Designing an antibody against a DUF1508 protein from Nisaea

How can an antibody cover a surface that mixes aromatic rings, opposite charges and exposed backbone? Rings offer broad nonpolar contact, while polar groups need new partners when they lose their water. This site on a DUF1508 domain-containing protein from Nisaea, formed mostly by strands and loops, poses that problem.

The target, possibly one domain of the full protein: MIEIYIECWASPDGIRYPWSIWQDGRQVDSSHATSLYENPDEAEEAARKYCNDVLKTSPSNVVRL

The starting antibody Fv: VH: EVQLQQSGAELVRPGALVKLSCKASGFSITNQFVHWVKQRPEQGLEWIGWIDTGNGLAIYDPRFRGKASITADTSSNTAYLQLSSLTSEDAAVYYCATIGSDYGRARLYWGQGTTLTVSA VL: DIQMTQSPSSLFASLGGKVTITCKASQDINNELAWFQHKPGKGPRLLIHYASKLEPGIPSRFSGSGSGRDYSFSISNLEPEDIATYYCLQSWSMKTFGGGTKLEIK

Structure prediction before any mutation:
Amino acid sequence: MIEIYIECWASPDGIRYPWSIWQDGRQVDSSHATSLYENPDEAEEAARKYCNDVLKTSPSNVVRL
Amino acid sequence: EVQLQQSGAELVRPGALVKLSCKASGFSITNQFVHWVKQRPEQGLEWIGWIDTGNGLAIYDPRFRGKASITADTSSNTAYLQLSSLTSEDAAVYYCATIGSDYGRARLYWGQGTTLTVSA
Amino acid sequence: DIQMTQSPSSLFASLGGKVTITCKASQDINNELAWFQHKPGKGPRLLIHYASKLEPGIPSRFSGSGSGRDYSFSISNLEPEDIATYYCLQSWSMKTFGGGTKLEIK
Repeated sequence: MIEIYIECWASPDGIRYPWSIWQDGRQVDSSHATSLYENPDEAEEAARKYCNDVLKTSPSNVVRL
Repeated sequence: EVQLQQSGAELVRPGALVKLSCKASGFSITNQFVHWVKQRPEQGLEWIGWIDTGNGLAIYDPRFRGKASITADTSSNTAYLQLSSLTSEDAAVYYCATIGSDYGRARLYWGQGTTLTVSA
Repeated sequence: DIQMTQSPSSLFASLGGKVTITCKASQDINNELAWFQHKPGKGPRLLIHYASKLEPGIPSRFSGSGSGRDYSFSISNLEPEDIATYYCLQSWSMKTFGGGTKLEIK
């Protein structure tokens, strides 16, 4: 089971939308706090691309916080 | 058991400094985002800030810059919230939160809360 | 800074009934809104994210809707375990909680 979390953060340089990817409840990758996306849709697109390209599967759930 | 266990209640004097802890059990906080939230009974919930435990970067809501300092020690699986120059406005319940494992899926876990009382 | 106006501040309801809570944002938040349940002595619990998406493991009697600035949260078939304070949270720009709604069952 693959799950994506998209979060929203204030930072001195603007709003951040870090993502993390979880496989069977264990984190397998994240964008880290330093990654810059202009909106949560761009962050989700990047995380989904990782799932398709690296994990070879689609996420079962995408959570936006 | 999978949980976030927070440190016990604190009674402190104005102007003092306090450090609250949040220990994860049953999963690792390594390479995660750990959040801290403040609750006052009549003001509700406020998001203080968070730390990326993968690189040690902490980011704060502007209202808490200079008040709060968030750190983590991945070797002890524990995150910390330090509050300085305490006033009556800092008296609150403080929660930590992070994403962790729940029987083969990810879930947002919250600690039980730590009550901070600031004496007059 | 985005303000969230949550209404009502308190509710009384009957078992088996339905309640609706609203949150109004000071600007469009593009469905970046979550609903949390909070009980004394415990941390908050995520119920709904992205305005209407039910978190896995949350009963379907909880629901959310809305868009733009105006969002609603409903609980149907109320049970005793639903006694709690409920908060909305916007995550479009920083994070702002609504003021909360205390639900009591009489």

Numbering runs sequentially along each chain. All structures and outcomes here are computed, with predicted complexes judged at their interface, and none is measured. Each mutant is built from and compared with the baseline, the best design so far.

Heavy-chain S101, in CDR-H3, rests against target G25. What does S101L do?

Prediction: The calculation strongly disfavors it and cannot place the antibody reliably. Leucine may be too bulky or too nonpolar for a spot against the target's loop.

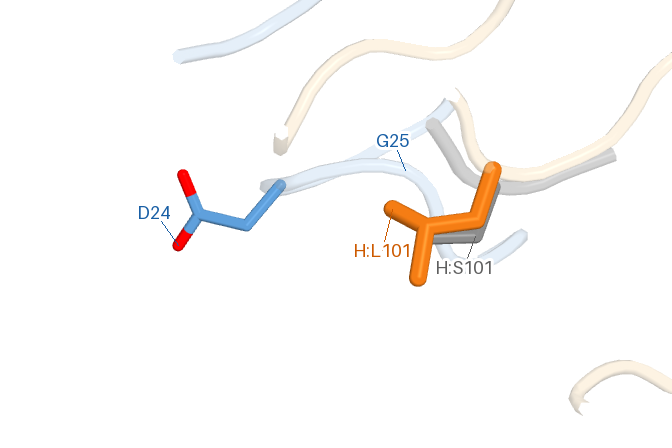
Heavy-chain S101L near target D24 and G25, with the old side chain gray, the new one orange and target residues blue. The close-ups each come from a single predicted structure, whose polar contacts are dashed; the discussion ignores those that don't recur across predictions.

Heavy-chain F33, in CDR-H1, contacts target E7, P18 and H32, while heavy-chain G104, in CDR-H3, forms a backbone hydrogen bond with target G25. What happens with F33E and G104Y together?

Prediction: The modelled interface deteriorates sharply, leaving the pose uncertain. Glutamate could repel target E7, and tyrosine could distort a turn that needs glycine, but their effects cannot be separated.

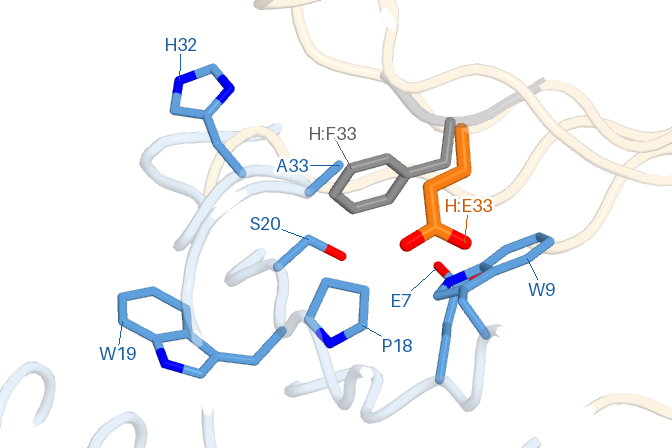
Heavy-chain F33E, overlaid on the baseline pose, near target E7, P18 and H32.

How does valine fare at heavy-chain S101, beside target G25, in S101V?

Prediction: It is disfavored. Valine still meets G25, but contacts disappear between heavy-chain A106 and target Y5, and between light-chain L46 and target L65. Together with leucine, this suggests a preference for something small or polar.

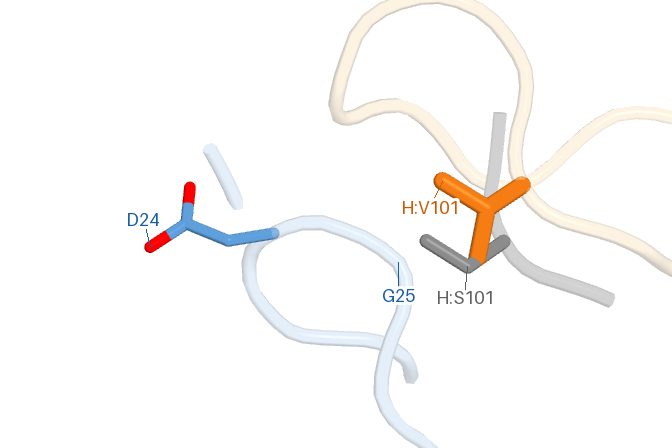
Heavy-chain S101V beside target D24 and G25.

Heavy-chain Q32, in CDR-H1, lies against target W22. What follows from Q32Y?

Prediction: The modelled interface deteriorates. Tyrosine reaches both W22 and target Q27, and heavy-chain R105 gains contact with target E3. However, light-chain H49 and S91 lose hydrogen bonds to the backbone of target R64 and L65, so the local gain may come at a distant cost.

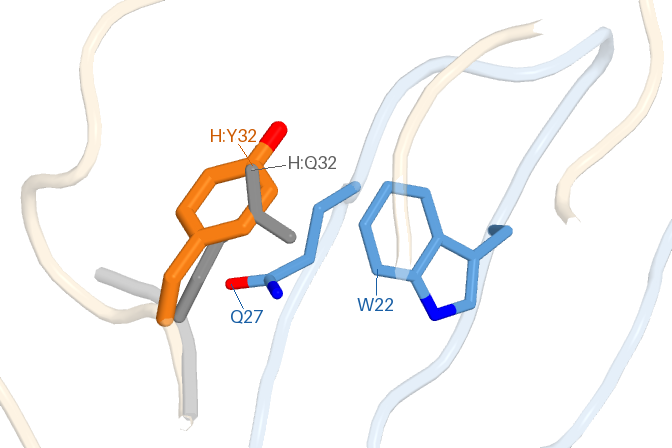
Heavy-chain Q32Y with target W22 and Q27.

Heavy-chain R107, in CDR-H3, only grazes target Y5. What is the effect of R107W?

Prediction: This mutant is heavily disfavored, and no dependable pose emerges. So faint an original contact does not explain the result; arginine may instead support the loop's shape or charge balance.

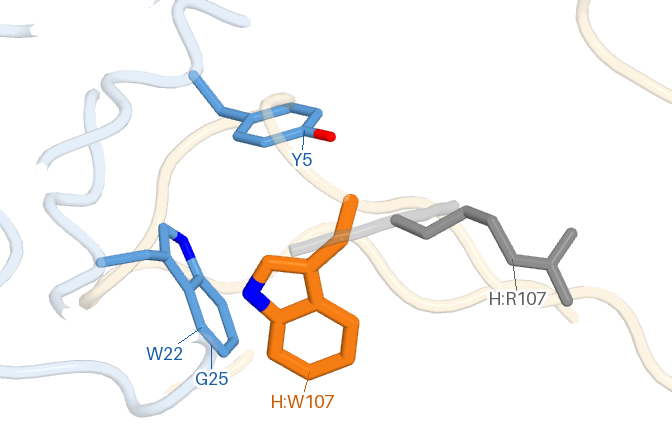
Heavy-chain R107W, overlaid on the baseline pose, near target Y5, W22 and G25.

Heavy-chain L108, also in CDR-H3, touches L65, the target's terminal residue. How does L108S compare?

Prediction: The deterioration is large, and the antibody's placement becomes unclear. Small, polar serine probably cannot replace the hydrophobic contact between two leucines.

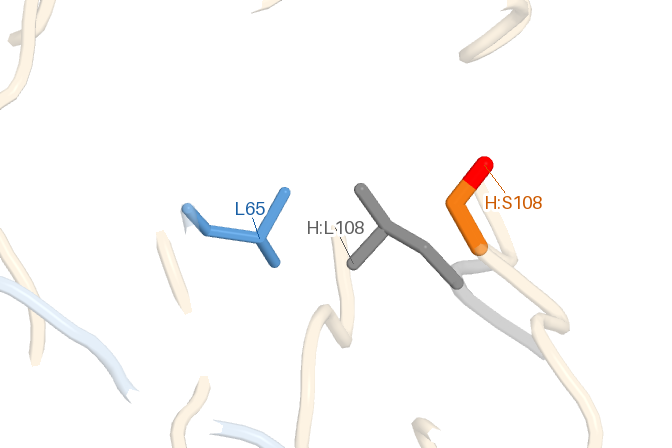
Heavy-chain L108S, overlaid on the baseline pose, beside target L65.

Light-chain Y50, in CDR-L2, lies against target R64. What does the calculation make of Y50V?

Prediction: It disfavors the substitution and leaves the pose in doubt. An aromatic face can support arginine's long side chain and flat charged tip, which valine presumably does less well.

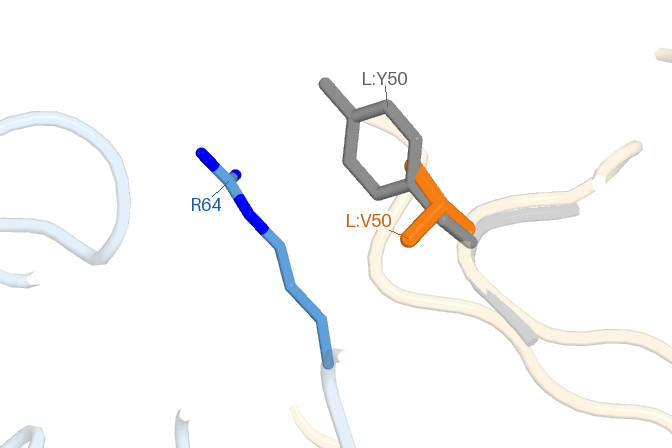
Light-chain Y50V beside target R64.

Light-chain P56, in CDR-L2, contacts target N61. What comes of P56D?

Prediction: The modelled interface improves, and this mutant becomes the baseline. Aspartate sits near the like charge of target E3, while light-chain L46 loses its contact with target L65 and light-chain S91 its hydrogen bond there. Heavy-chain R105 gains contact with E3, which might compensate, but the aspartate's own contacts do not explain the improvement.

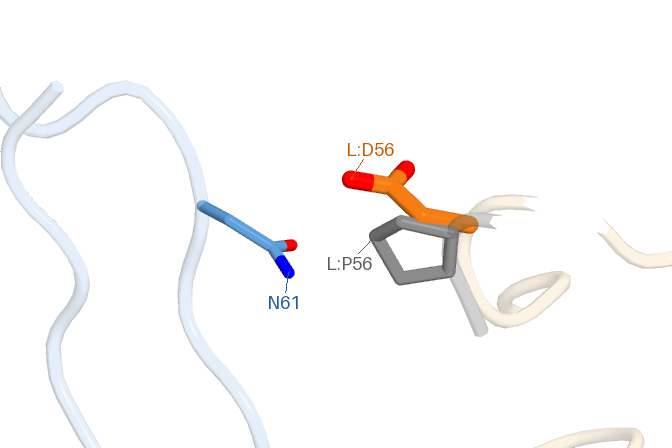
Light-chain P56D near target N61.

Light-chain Y50 still rests on the positively charged target R64. How does an acid fare there, in Y50D?

Prediction: The mutant is disfavored. Aspartate touches R64 and hydrogen-bonds to its backbone, but no salt bridge appears, and light-chain H49 loses its own bond to that backbone. Light-chain S91 gains contact with target L65. Opposite charge seems an insufficient replacement for the ring.

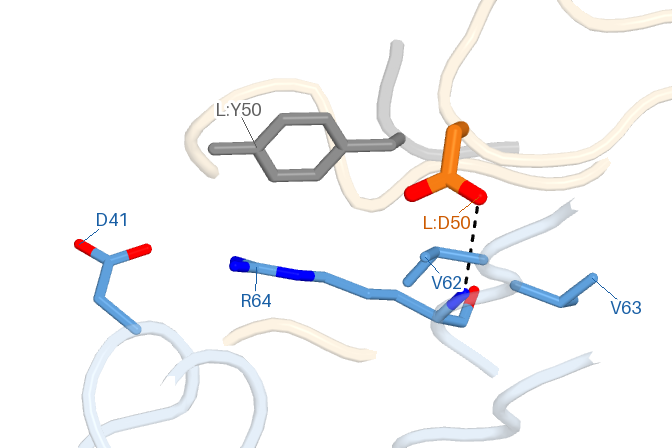
Light-chain Y50D among target D41, V62, V63 and R64.

What if heavy-chain R107, at the fringe of target Y5, takes the substitution R107Y?

Prediction: The modelled interface deteriorates, although light-chain S91 recovers its hydrogen bond to target L65. Tyrosine also just brushes Y5. Neither aromatic replacement matches arginine, again suggesting a role that direct contacts do not reveal.

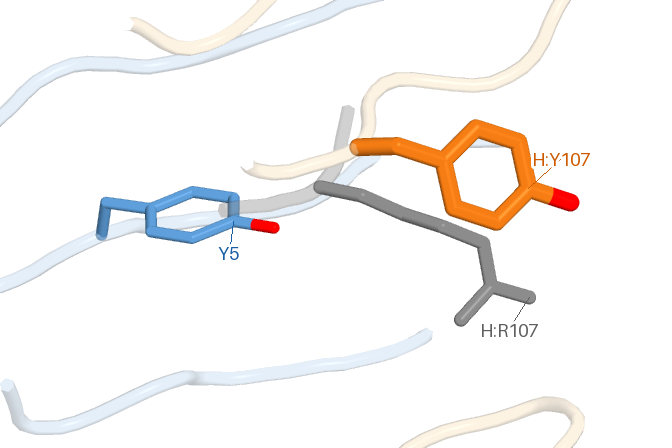
Heavy-chain R107Y near target Y5.

Light-chain Y50 contacts target R64, and light-chain S93, in CDR-L3, skims target C8 and I15. What results from Y50L with S93T?

Prediction: The pair is strongly disfavored, with no trustworthy pose. Losing the ring fits the other results at this position, though threonine may share responsibility.

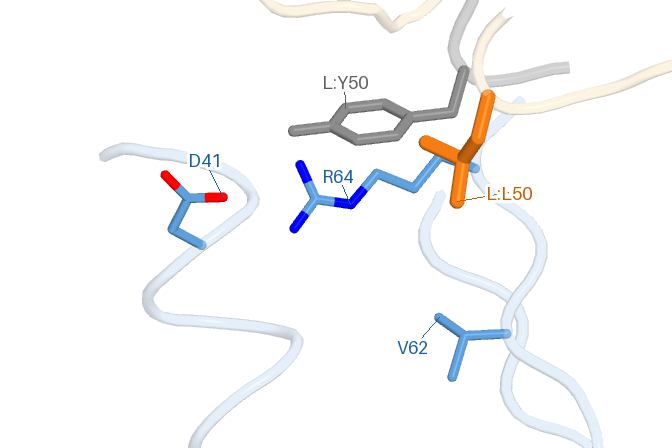
Light-chain Y50L near target D41, V62 and R64.

Heavy-chain Q32 touches target W22. Light-chain W92, in CDR-L3, contacts target P40 and hydrogen-bonds through its backbone to target Y17. What do heavy-chain Q32S and light-chain W92G do together?

Prediction: The calculation disfavors them. Serine makes no consistent target contact, and glycine only grazes target C8. Light-chain E32 and H49 also lose interactions with target R64, although light-chain L46 regains target L65. Lost contact surface is a likely cause, but neither substitution is isolated.

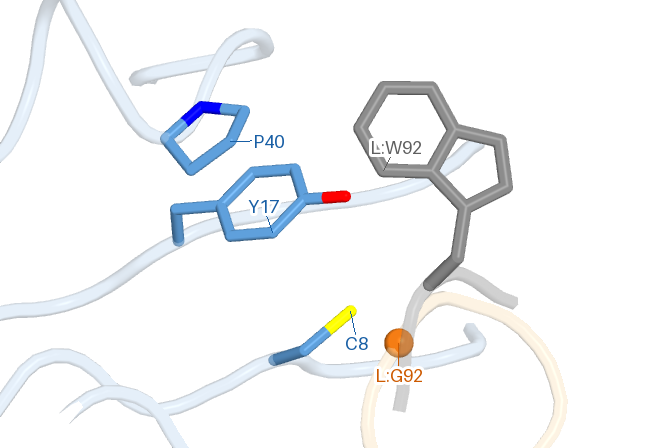
Light-chain W92G with target C8, Y17 and P40.

In the baseline, heavy-chain R105 in CDR-H3 contacts target M1 and forms a salt bridge with target E3. What does R105D do?

Prediction: The modelled interface deteriorates severely, and its geometry is unresolved. Reversing the charge probably turns attraction to E3 into repulsion, and the shorter side chain has less reach.

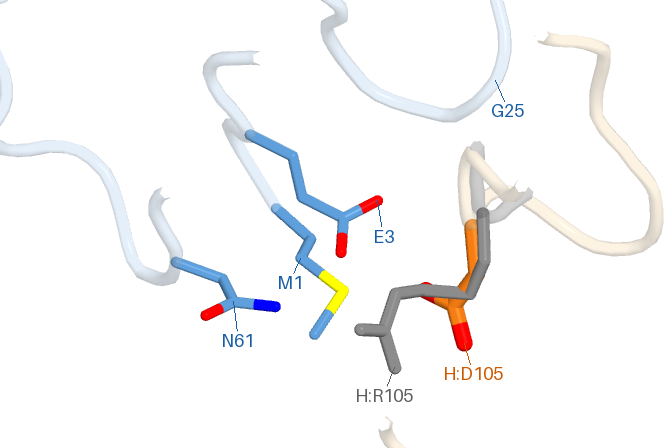
Heavy-chain R105D near target M1, E3, G25 and N61.

Heavy-chain Q32 meets target W22, while light-chain D56 lies near target E3. How does heavy-chain Q32K fare with the reversion light-chain D56P?

Prediction: This combination is disfavored. Lysine contacts target W22 and Q27, and proline brushes target N61. Light-chain L46 regains target L65, but heavy-chain L57 loses contact with target W9, and heavy-chain R105 with E3. Undoing P56D could account for the decline, so lysine's share is unknown.

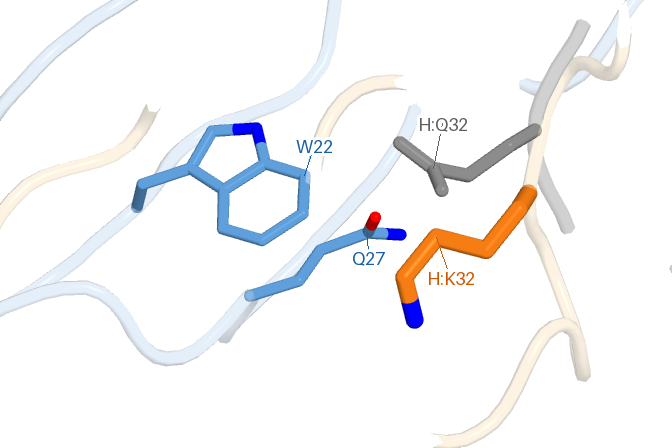
Heavy-chain Q32K with target W22 and Q27.

Heavy-chain D52, in CDR-H2, touches target W9 and hydrogen-bonds to target H32. Light-chain E32, in CDR-L1, touches target P40 and forms a salt bridge with target R64. What follows from heavy-chain D52H with light-chain E32L?

Prediction: The calculation favors the pair, and both are carried forward. Histidine keeps the W9 contact and the hydrogen bond while also resting against target H32. Leucine gives up the salt bridge but touches target Y17, P40 and R64. Heavy-chain N31 gains hydrogen bonds to target Q27 and S30, while heavy-chain L57, heavy-chain S101 and light-chain H49 each lose an interaction. Closer contact with the target's rings may outweigh the losses, though neither substitution can be credited alone.

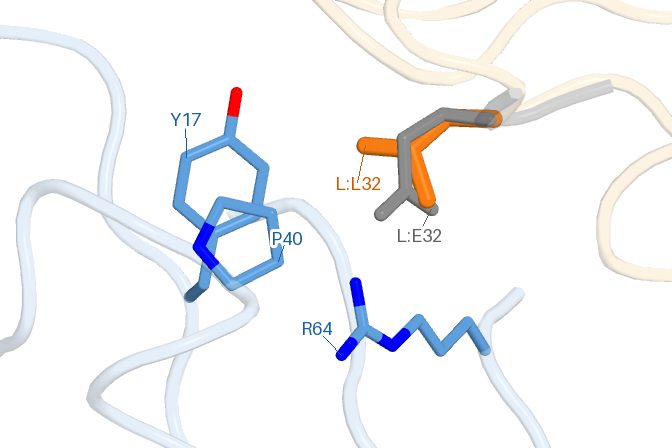
Light-chain E32L with target Y17, P40 and R64.

The best design carries heavy-chain D52H and light-chain E32L and P56D. The calculation favors it over the start by a wide margin, and its predicted interface is confident.

Its sequence: VH: EVQLQQSGAELVRPGALVKLSCKASGFSITNQFVHWVKQRPEQGLEWIGWIHTGNGLAIYDPRFRGKASITADTSSNTAYLQLSSLTSEDAAVYYCATIGSDYGRARLYWGQGTTLTVSA VL: DIQMTQSPSSLFASLGGKVTITCKASQDINNLLAWFQHKPGKGPRLLIHYASKLEDGIPSRFSGSGSGRDYSFSISNLEPEDIATYYCLQSWSMKTFGGGTKLEIK

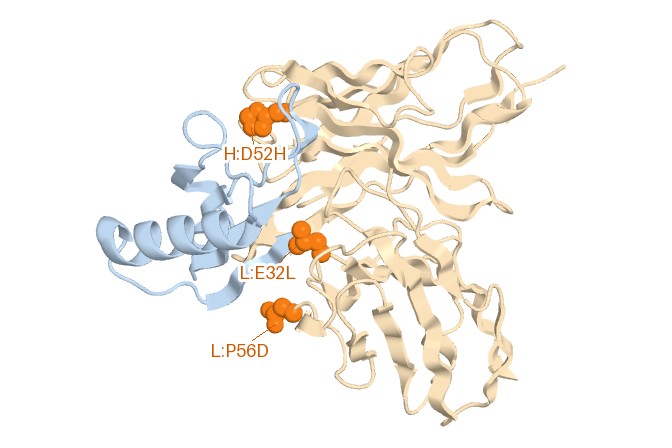
The final complex, with the target pale blue, the antibody pale orange and side chains that differ from the start as orange spheres.

For this target, the predictions favor aromatic and nonpolar cover over its rings. Heavy-chain F33, W50, H52 and I59 surround target W9, heavy-chain I99 and A106 meet target Y5 and W22, and light-chain L32 and W92 cover target Y17 and P40. Target R64 is best served by keeping the ring of light-chain Y50, and needs no salt bridge in the best model.

The favored polar partners are heavy-chain R105 for target E3 and heavy-chain N31 for target Q27 and S30, with small heavy-chain S101 and G104 beside target G25. The predictions also favor keeping heavy-chain Q32, R107 and L108 and adopting light-chain D56, for reasons the contacts only partly reveal. They argue against larger nonpolar residues at heavy-chain 101, an acid at heavy-chain 105, aromatics at heavy-chain 107, serine at heavy-chain 108, and giving up the ring at light-chain 50.